# Editing an antibody against a Paracoccus lysozyme inhibitor domain protein

The target is a C-type lysozyme inhibitor domain-containing protein from Paracoccus, and the binder is an antibody Fv. All structures and outcomes here are computed predictions, untested by experiment.

Target sequence: MRIALPALLLCLPAMAAHAESKTFTRTYACPNDMAFQAAFINAGDESFAVVTSDGHLVPLTIAVSGSGARYVSADGAVELWTKGPAATLGVRGENGDVMQTEECREMEPGTLPG

Starting design: VH: QVQLQESGPGLVKPSETLSLTCTVSGFSSLLTSWHWVRQAPGKGLEWLGVITSSGKILYNTPFTSRLTISVDTSKNQFSLKLSSVTAADTAVYYCARAFYSPIDHWGQGTLVTVSS VL: EIVLTQSPDFQSVTPKEKVTITCRASQSVDNRLHWYQQKPDQSPKLLIKHASTLESGIPSRFSGSGSGTDFTLTINSLEAEDAATYYCQQDYSYPWTFGQGTKLEIK

Predicted complex (target, then binder):
């Protein structure tokens, strides 16, 4: 068996296919000194976000959107929509009531509104 | 279902500190804010202050020197202290919740009378 | 501070009539204007949020309109249980403020 060396060159594409994981955070300022934080996690072809506004963490998975990026919780109760520096956050309450923020805007790291 | 209940002494002497606690059940903290509102007998509603969803505490301007709002997350409780009270502080005190906007749940209210 | 001024302060009304209550803000609050009903010895109850959105479980005879500085609460065909004090409230900016109230009584 004479020609085994060409298969070893295919190992290099597997090393190049190691996806860079990228994480970053944003703070979004909303009306009335309301704010929430989000961490964004991009791992290969998967994208996630985690939102919090008082130590409670809500993990979200990227979902289909027509514009910007949309992230939804597993139970569908929490939705984050981002476009450029802007975001809106939607939450479905226990009684089916829906809260949705106005446009919140990202702020410099470590800065809070007010 | 969110429920709020005020508790504390119903009678406070002038110059002393009024102290109330709001106990919350069924609480969700994402973009929820917590408010204190009072109503003097026969009068309108007066907003006192808030704990925002980010934990920031803000007071209505006339109360900045006398009012303290605090939270105990381990007990699902928020508290109000109003120092140096006078008869003008006699009111029904409500705690309330805003699910971002507006205030949509109110406690039952508790009457606090300031009297010698 | 944003001052909310209601009109009228008091109204005595015959059942089945239409009632209109106004709220005027001293500066724009966009749609961040809400209406509450308070019956004697009870907590306030949310009726209308964001100027015109009826809260779940509130009878459809209640409606709200307006934006900016001028707002209206309407009760079409007043019922006896609608006798109460009504408050407008803004959450556009701190401090949050209430109107002085409008007391409705049944003739």
């Amino acid at each position: 068996m004479r020609i085994a060396l060409p298969a070893l060159l295919l190992c290099l594409p597997a090393m190049a296919a190691h996806a860079e994981s990228k994480t970053f955070t944003r703070t979004y300022a909303c009306p009335n000194d309301m704010a929430f934080q989000a961490a964004f996690i991009n791992a290969g072809d998967e994208s996630f976000a985690v939102v919090t506004s008082d130590g409670h963490l809500v993990p979200l998975t990227i979902a289909v959107s027509g514009s910007g990026a949309r992230y939804v919780s597993a139970d569908g109760a929490v939705e984050l929509w981002t476009k450029g520096p802007a975001a809106t956050l939607g939450v479905r309450g226990e009684n089916g009531d829906v809260m949705q923020t106005e446009e919140c805007r990202e702020m410099e790291p470590g800065t809070l509104p007010g | 279902q969110v429920q709020l209940q005020e508790s504390g002494p119903g009678l406070v002497k002038p110059s002393e500190t009024l102290s109330l606690t709001c106990t919350v059940s069924g609480f969700s903290s994402l973009l929820t804010s917590w408010h204190w509102v009072r109503q003097a007998p026969g009068k309108g509603l007066e907003w006192l202050g808030v704990i925002t969803s980010s934990g920031k505490i803000l007071y209505n301007t006339p109360f900045t020197s006398r009012l303290t709002i605090s939270v105990d997350t381990s007990k699902n409780q928020f508290s109000l202290k109003l120092s140096s009270v006078t008869a003008a502080d006699t009111a029904v005190y409500y705690c309330a919740r805003a699910f971002y906007s507006p205030i949509d749940h109110w406690g039952q209210g508790t009457l606090v009378t300031v009297s010698s | 501070e944003i001052v909310l001024t209601q009109s009228p302060d008091f109204q005595s009304v015959t059942p089945k009539e239409k009632v209109t209550i106004t709220c005027r803000a001293s500066q724009s609050v966009d749609n961040r204007l809400h209406w509450y009903q308070q019956k004697p010895d009870q907590s306030p109850k949310l009726l209308i949020k964001h100027a015109s959105t009826l809260e779940s479980g509130i009878p459809s005879r209640f409606s709200g309109s307006g934006s900016g500085t001028d707002f209206t609460l309407t009760i079409n065909s007043l019922e006896a249980e609608d006798a109460a004090t009504y408050y407008c409230q803004q959450d556009y900016s701190y401090p949050w403020t209430f109107g002085q109230g409008t007391k409705l009584e049944i003739k």

Residues are numbered sequentially along each chain. In the starting design, heavy-chain Leu30 and Leu31 of CDR-H1 rest on largely hydrophobic target strands bearing Met34, Phe36, Leu89, Val91 and Met99. Heavy-chain Phe99 and Tyr100 of CDR-H3 pack alongside them, while the light-chain CDR-L3 gathers around target Asn32. Salt bridges join heavy-chain Lys56 to target Asp33 and light-chain Arg32 to target Glu102. Each mutant is compared with the parent, meaning the best design so far.

Mutant 1. Light-chain Tyr92Leu, in CDR-L3, is predicted to improve binding. Both side chains only graze target Asn32, so local contacts do not explain the gain. Elsewhere, heavy-chain Leu31 and Tyr100 gain packing against target Ser53 and Cys30 respectively, while heavy-chain Ser53 loses a hydrogen bond to the target Ala35 backbone. This mutant becomes the parent.

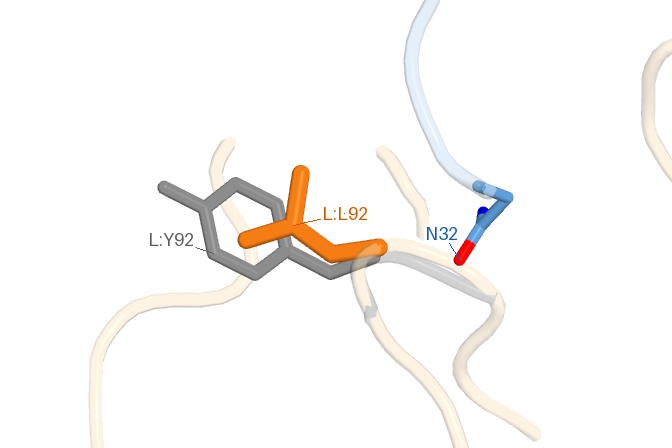
Light-chain Tyr92Leu beside target Asn32, with the old side chain gray, the new one orange and the target blue. Each close-up shows one of several predicted models, with close polar atoms joined by dashes; the text follows the consensus of the predictions, so the two can differ.

Mutant 2. Heavy-chain Tyr100Ser, in CDR-H3, is predicted to impair binding greatly. Tyrosine lies against target Cys30, Met34, Met99, Thr101 and Glu102, and hydrogen-bonds to that glutamate. Serine reaches only Thr101. Aromatic rings pack well against methionine, and serine is probably too small to cover this surface. The parent keeps tyrosine.

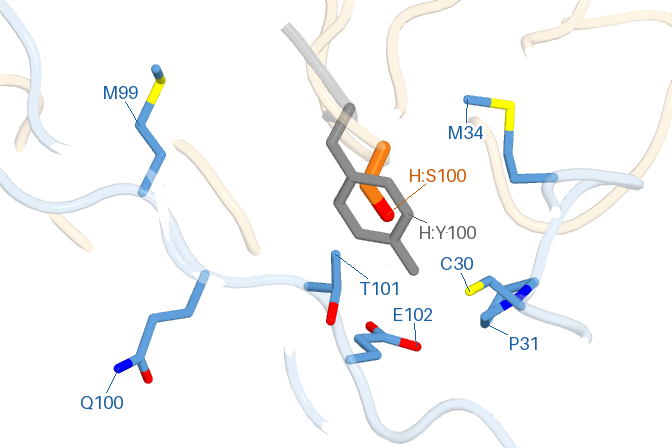
Heavy-chain Tyr100Ser with target Cys30, Met34, Met99, Thr101 and Glu102.

Mutant 3. Heavy-chain Arg97Glu in CDR-H3 and light-chain Leu92Asp in CDR-L3 together are predicted to impair binding severely, and are dropped. The arginine has no stable target contact, and the leucine only brushes target Asn32. The mutant cannot be placed reliably. Added negative charge may suit this acidic site poorly, or CDR-H3 may lose internal support, but neither edit can be singled out.

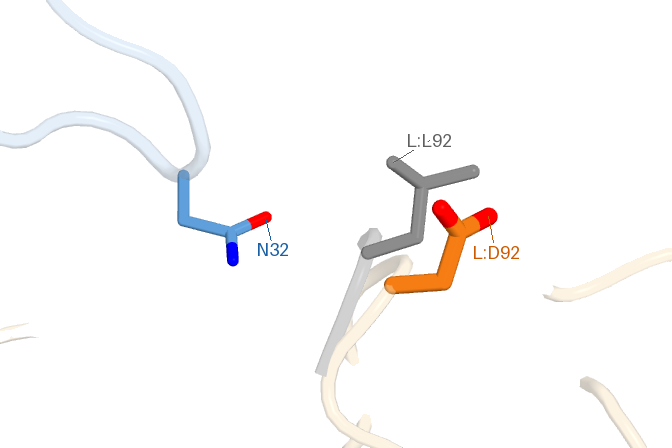
Light-chain Leu92Asp with target Asn32.

Mutant 4. Pairing heavy-chain Leu30Gly in CDR-H1 with light-chain Tyr94Phe in CDR-L3 is predicted to impair binding greatly, so the parent stands. The leucine contacts target Thr52, Ser53, Val58, Leu89 and Val91, and the tyrosine hydrogen-bonds to the target Asn32 backbone. The mutant's placement is uncertain. Glycine removes a hydrophobic side chain and phenylalanine removes a hydroxyl, and either loss could matter.

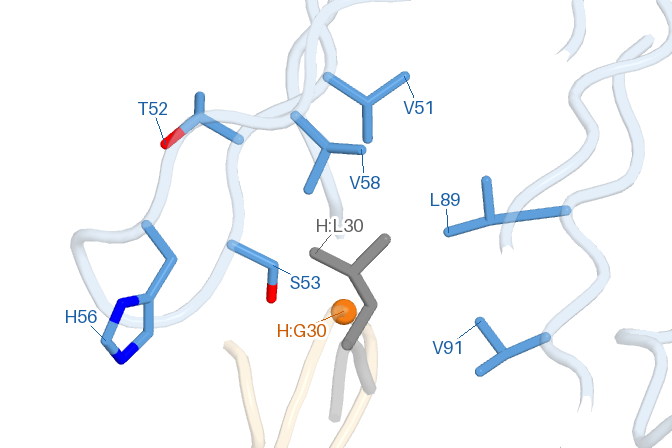
Heavy-chain Leu30Gly with target Thr52, Ser53, Val58, Leu89 and Val91.

Mutant 5. With heavy-chain Ser29Ala in CDR-H1 and light-chain Ser93Asn in CDR-L3, predicted binding is essentially unchanged. Alanine gives up faint contact with target Asp54 and Val91, while asparagine skims target Asn32 as serine does. Both positions appear peripheral, and neither edit is kept.

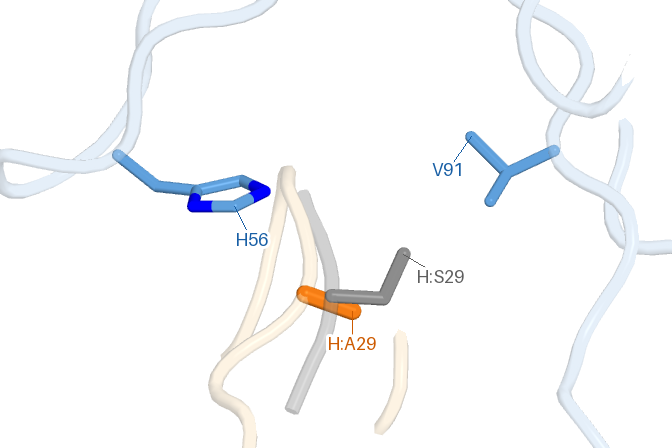
Heavy-chain Ser29Ala with target His56 and Val91.

Mutant 6. Heavy-chain Leu58Val, in CDR-H2, is predicted to impair binding and is set aside. The shorter valine loses a marginal contact with target Asp33. Target Asn32 also trades its hydrogen bond with the light-chain Asp91 backbone for one with light-chain Arg32. The cost may therefore be indirect, arising from how this target loop sits.

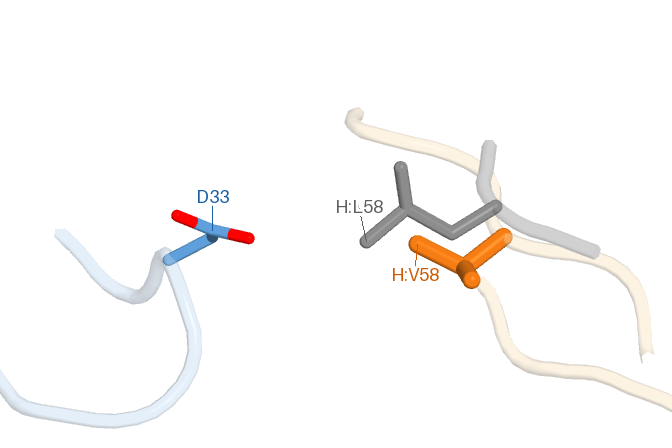
Heavy-chain Leu58Val with target Asp33.

Mutant 7. In CDR-H2, heavy-chain Ser53Ile is predicted to impair binding sharply. Isoleucine retains the packing against target Met34, and its backbone gains a hydrogen bond to target Ser53. However, heavy-chain Leu30 loses target Thr52 and Leu89, and heavy-chain Leu31 leaves target Met34 while gaining Val91 and Thr101. The bulkier, branched residue may displace CDR-H1. Serine stays.

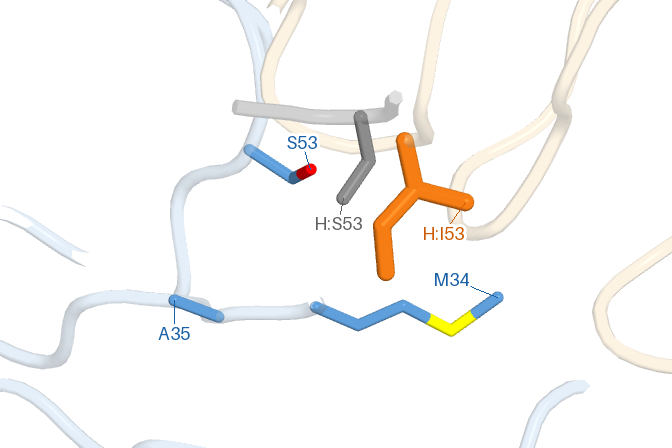
Heavy-chain Ser53Ile with target Met34, Ala35 and Ser53.

Mutant 8. Light-chain Asp91His, in CDR-L3, brings a large predicted impairment of binding and is discarded. The backbone hydrogen bond to target Asn32 survives, and light-chain Lys49 gains a salt bridge to target Asp97, but heavy-chain Leu31 loses target Met99. These contacts offer no clear explanation, though the larger ring might disturb neighbouring loops.

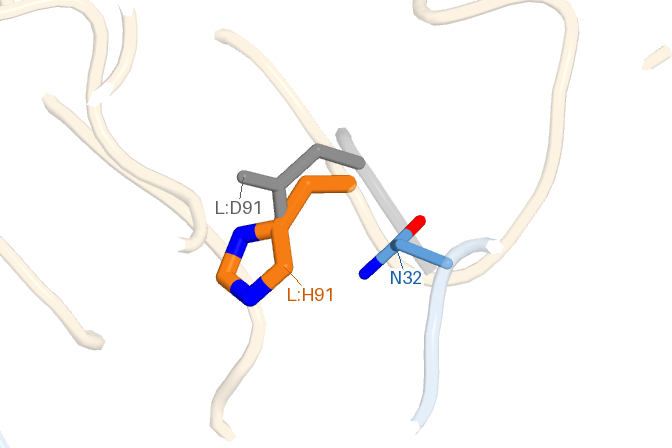
Light-chain Asp91His with target Asn32.

Mutant 9. Heavy-chain Tyr100Leu is predicted to impair binding greatly, leaving the parent in place. No dependable complex emerges. Leucine is hydrophobic, but it lacks the flat ring that meets target Met34 and Met99 and the hydroxyl that can bond to target Glu102. Taken with the serine result, this suggests that the position needs tyrosine's combination of shape, reach and polarity.

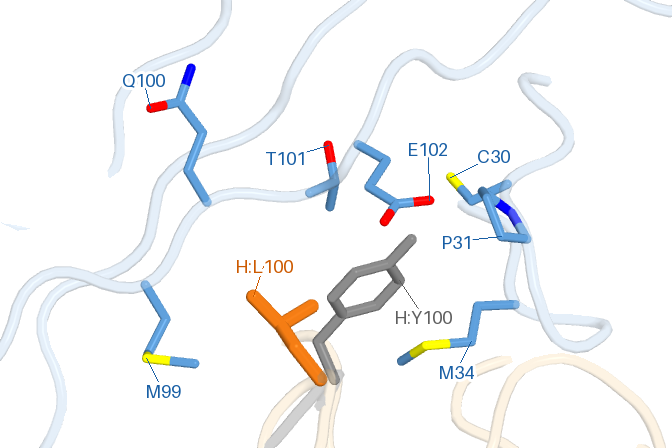
Heavy-chain Tyr100Leu with target Met34, Met99, Thr101 and Glu102.

Mutant 10. Combining heavy-chain Leu30Ile and Tyr100Ser is predicted to impair binding severely, and neither is retained. Isoleucine, which branches nearer the backbone, keeps only target Ser53 and Leu89 among leucine's partners. Serine again reaches just target Thr101. Since Tyr100Ser is already very costly alone, this shows only that isoleucine fails to rescue it.

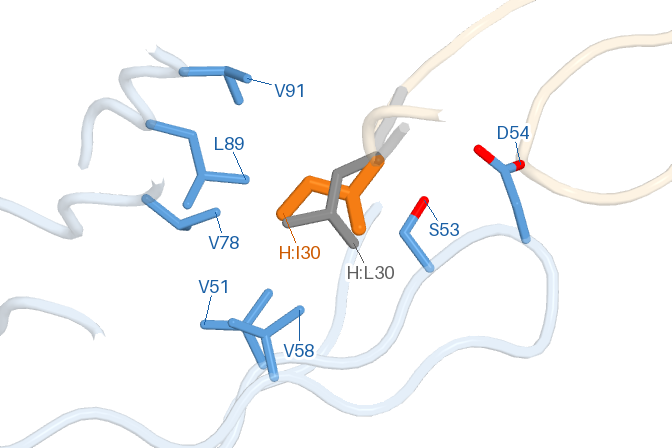
Heavy-chain Leu30Ile with target Ser53, Val58, Leu89 and Val91.

Mutant 11. Light-chain Arg32Tyr, in CDR-L1, is predicted to impair binding. Tyrosine packs against target Asn32 and replaces the salt bridge to target Glu102 with a hydrogen bond. Heavy-chain Leu31 and Ser33 also lose target Met34. A neutral donor probably serves this glutamate less well than a positive charge. The parent retains arginine.

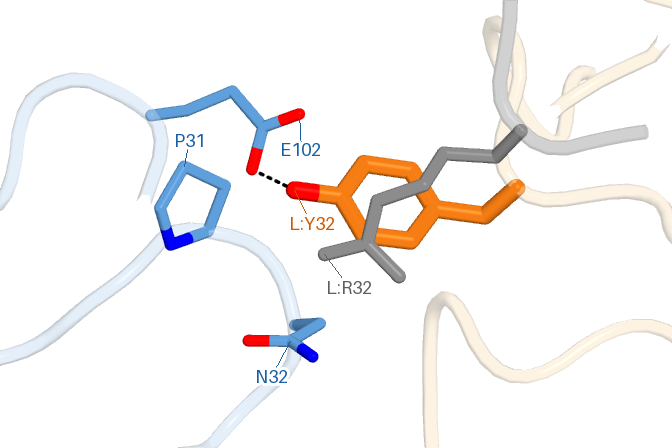
Light-chain Arg32Tyr with target Pro31, Asn32 and Glu102.

Mutant 12. The CDR-L3 edit light-chain Tyr94Pro is predicted to impair binding greatly and is not adopted. Tyrosine rests against target Asn32 and hydrogen-bonds to its backbone, whereas proline hardly reaches it. Losing that hold is the likely cause, and proline may also constrain the loop unfavorably.

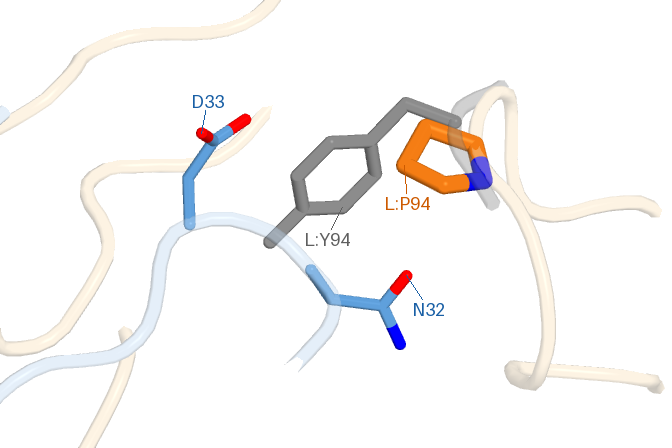
Light-chain Tyr94Pro with target Asn32 and Asp33.

Mutant 13. For heavy-chain Lys56Tyr, in CDR-H2, the prediction is severely impaired binding. Tyrosine still touches target Asp33 but cannot form lysine's salt bridge, and contact with target Gly114 disappears. Heavy-chain Leu31 also loses target Phe36 and its backbone hydrogen bond to target Serine 53. Packing seems a poor substitute for charge pairing here, and lysine stays.

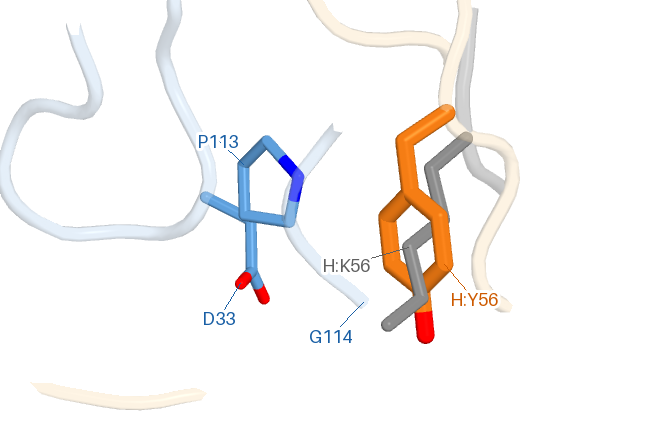
Heavy-chain Lys56Tyr with target Asp33, Pro113 and Gly114.

Mutant 14. Heavy-chain Leu31His, in CDR-H1, is predicted to impair binding greatly and is rejected. Leucine nestles among target Met34, Ala35, Phe36, Ser53, Leu89 and Met99. The mutant has no trustworthy placement, but such a nonpolar patch probably offers few partners for histidine's polar nitrogens.

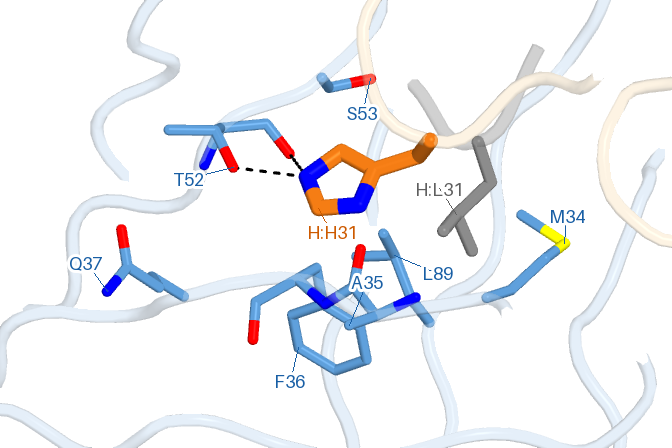
Heavy-chain Leu31His with target Met34, Ala35, Phe36, Ser53 and Leu89.

Mutant 15. Light-chain Ser56Tyr in CDR-L2 and light-chain Trp96Leu in CDR-L3 together are predicted to improve binding. Serine only grazes target Asp97, whereas the longer tyrosine lies against target Asn95. Leucine gives up tryptophan's contact with target Asn32. Meanwhile, heavy-chain Thr52 and Ser53 gain hydrogen bonds to the target backbone at Asp33 and Ala35 respectively, although these also appear in mutant 5 without benefit. The new tyrosine packing may help, but the edits' effects cannot be separated. Both are carried forward.

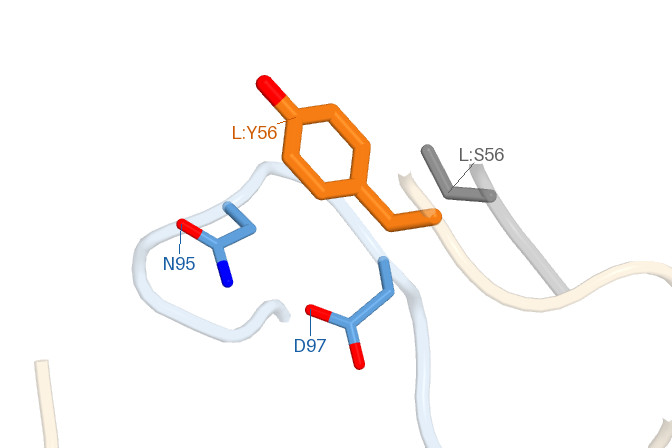
Light-chain Ser56Tyr with target Asn95 and Asp97.

The best design overall is mutant 15, carrying light-chain Tyr92Leu, Ser56Tyr and Trp96Leu with the heavy chain unchanged. It is predicted to bind far better than the starting design, and its interface is modelled with confidence.

Final design: VH: QVQLQESGPGLVKPSETLSLTCTVSGFSSLLTSWHWVRQAPGKGLEWLGVITSSGKILYNTPFTSRLTISVDTSKNQFSLKLSSVTAADTAVYYCARAFYSPIDHWGQGTLVTVSS VL: EIVLTQSPDFQSVTPKEKVTITCRASQSVDNRLHWYQQKPDQSPKLLIKHASTLEYGIPSRFSGSGSGTDFTLTINSLEAEDAATYYCQQDLSYPLTFGQGTKLEIK

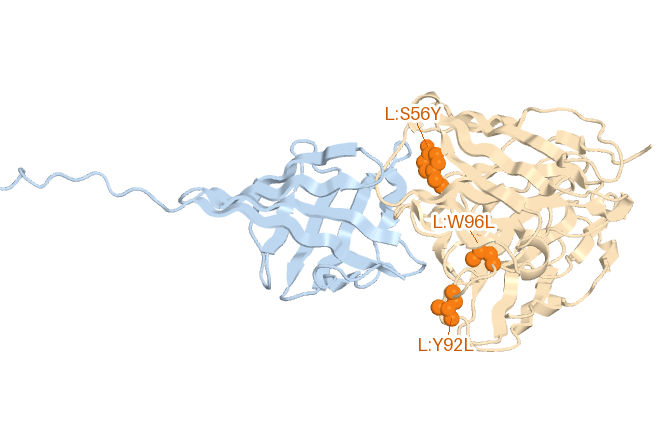
The final complex, with the target pale blue, the binder pale orange and the side chains that differ from the start as orange spheres.

Against this target, the predictions favor a hydrophobic centre with polar and charged edges. At the centre, they favor heavy-chain Leu31 in the nonpolar patch and heavy-chain Tyr100 spanning target Met34, Met99 and Glu102. Heavy-chain Leu30 and Phe99 add packing, though neither is tested alone. At the edges, they favor positive side chains at heavy-chain 56 and light-chain 32, facing target Asp33 and Glu102, and light-chain Tyr94 against target Asn32. They also prefer keeping the small heavy-chain Ser53, along with heavy-chain Leu58 and light-chain Asp91.

Predicted gains come from leucine at light-chain 92 and from light-chain Tyr56 paired with Leu96. The changes to avoid are shrinking the central side chains, putting polar groups in the nonpolar patch, removing the salt bridges, placing proline at light-chain 94 and, more tentatively, adding negative charge near this acidic site.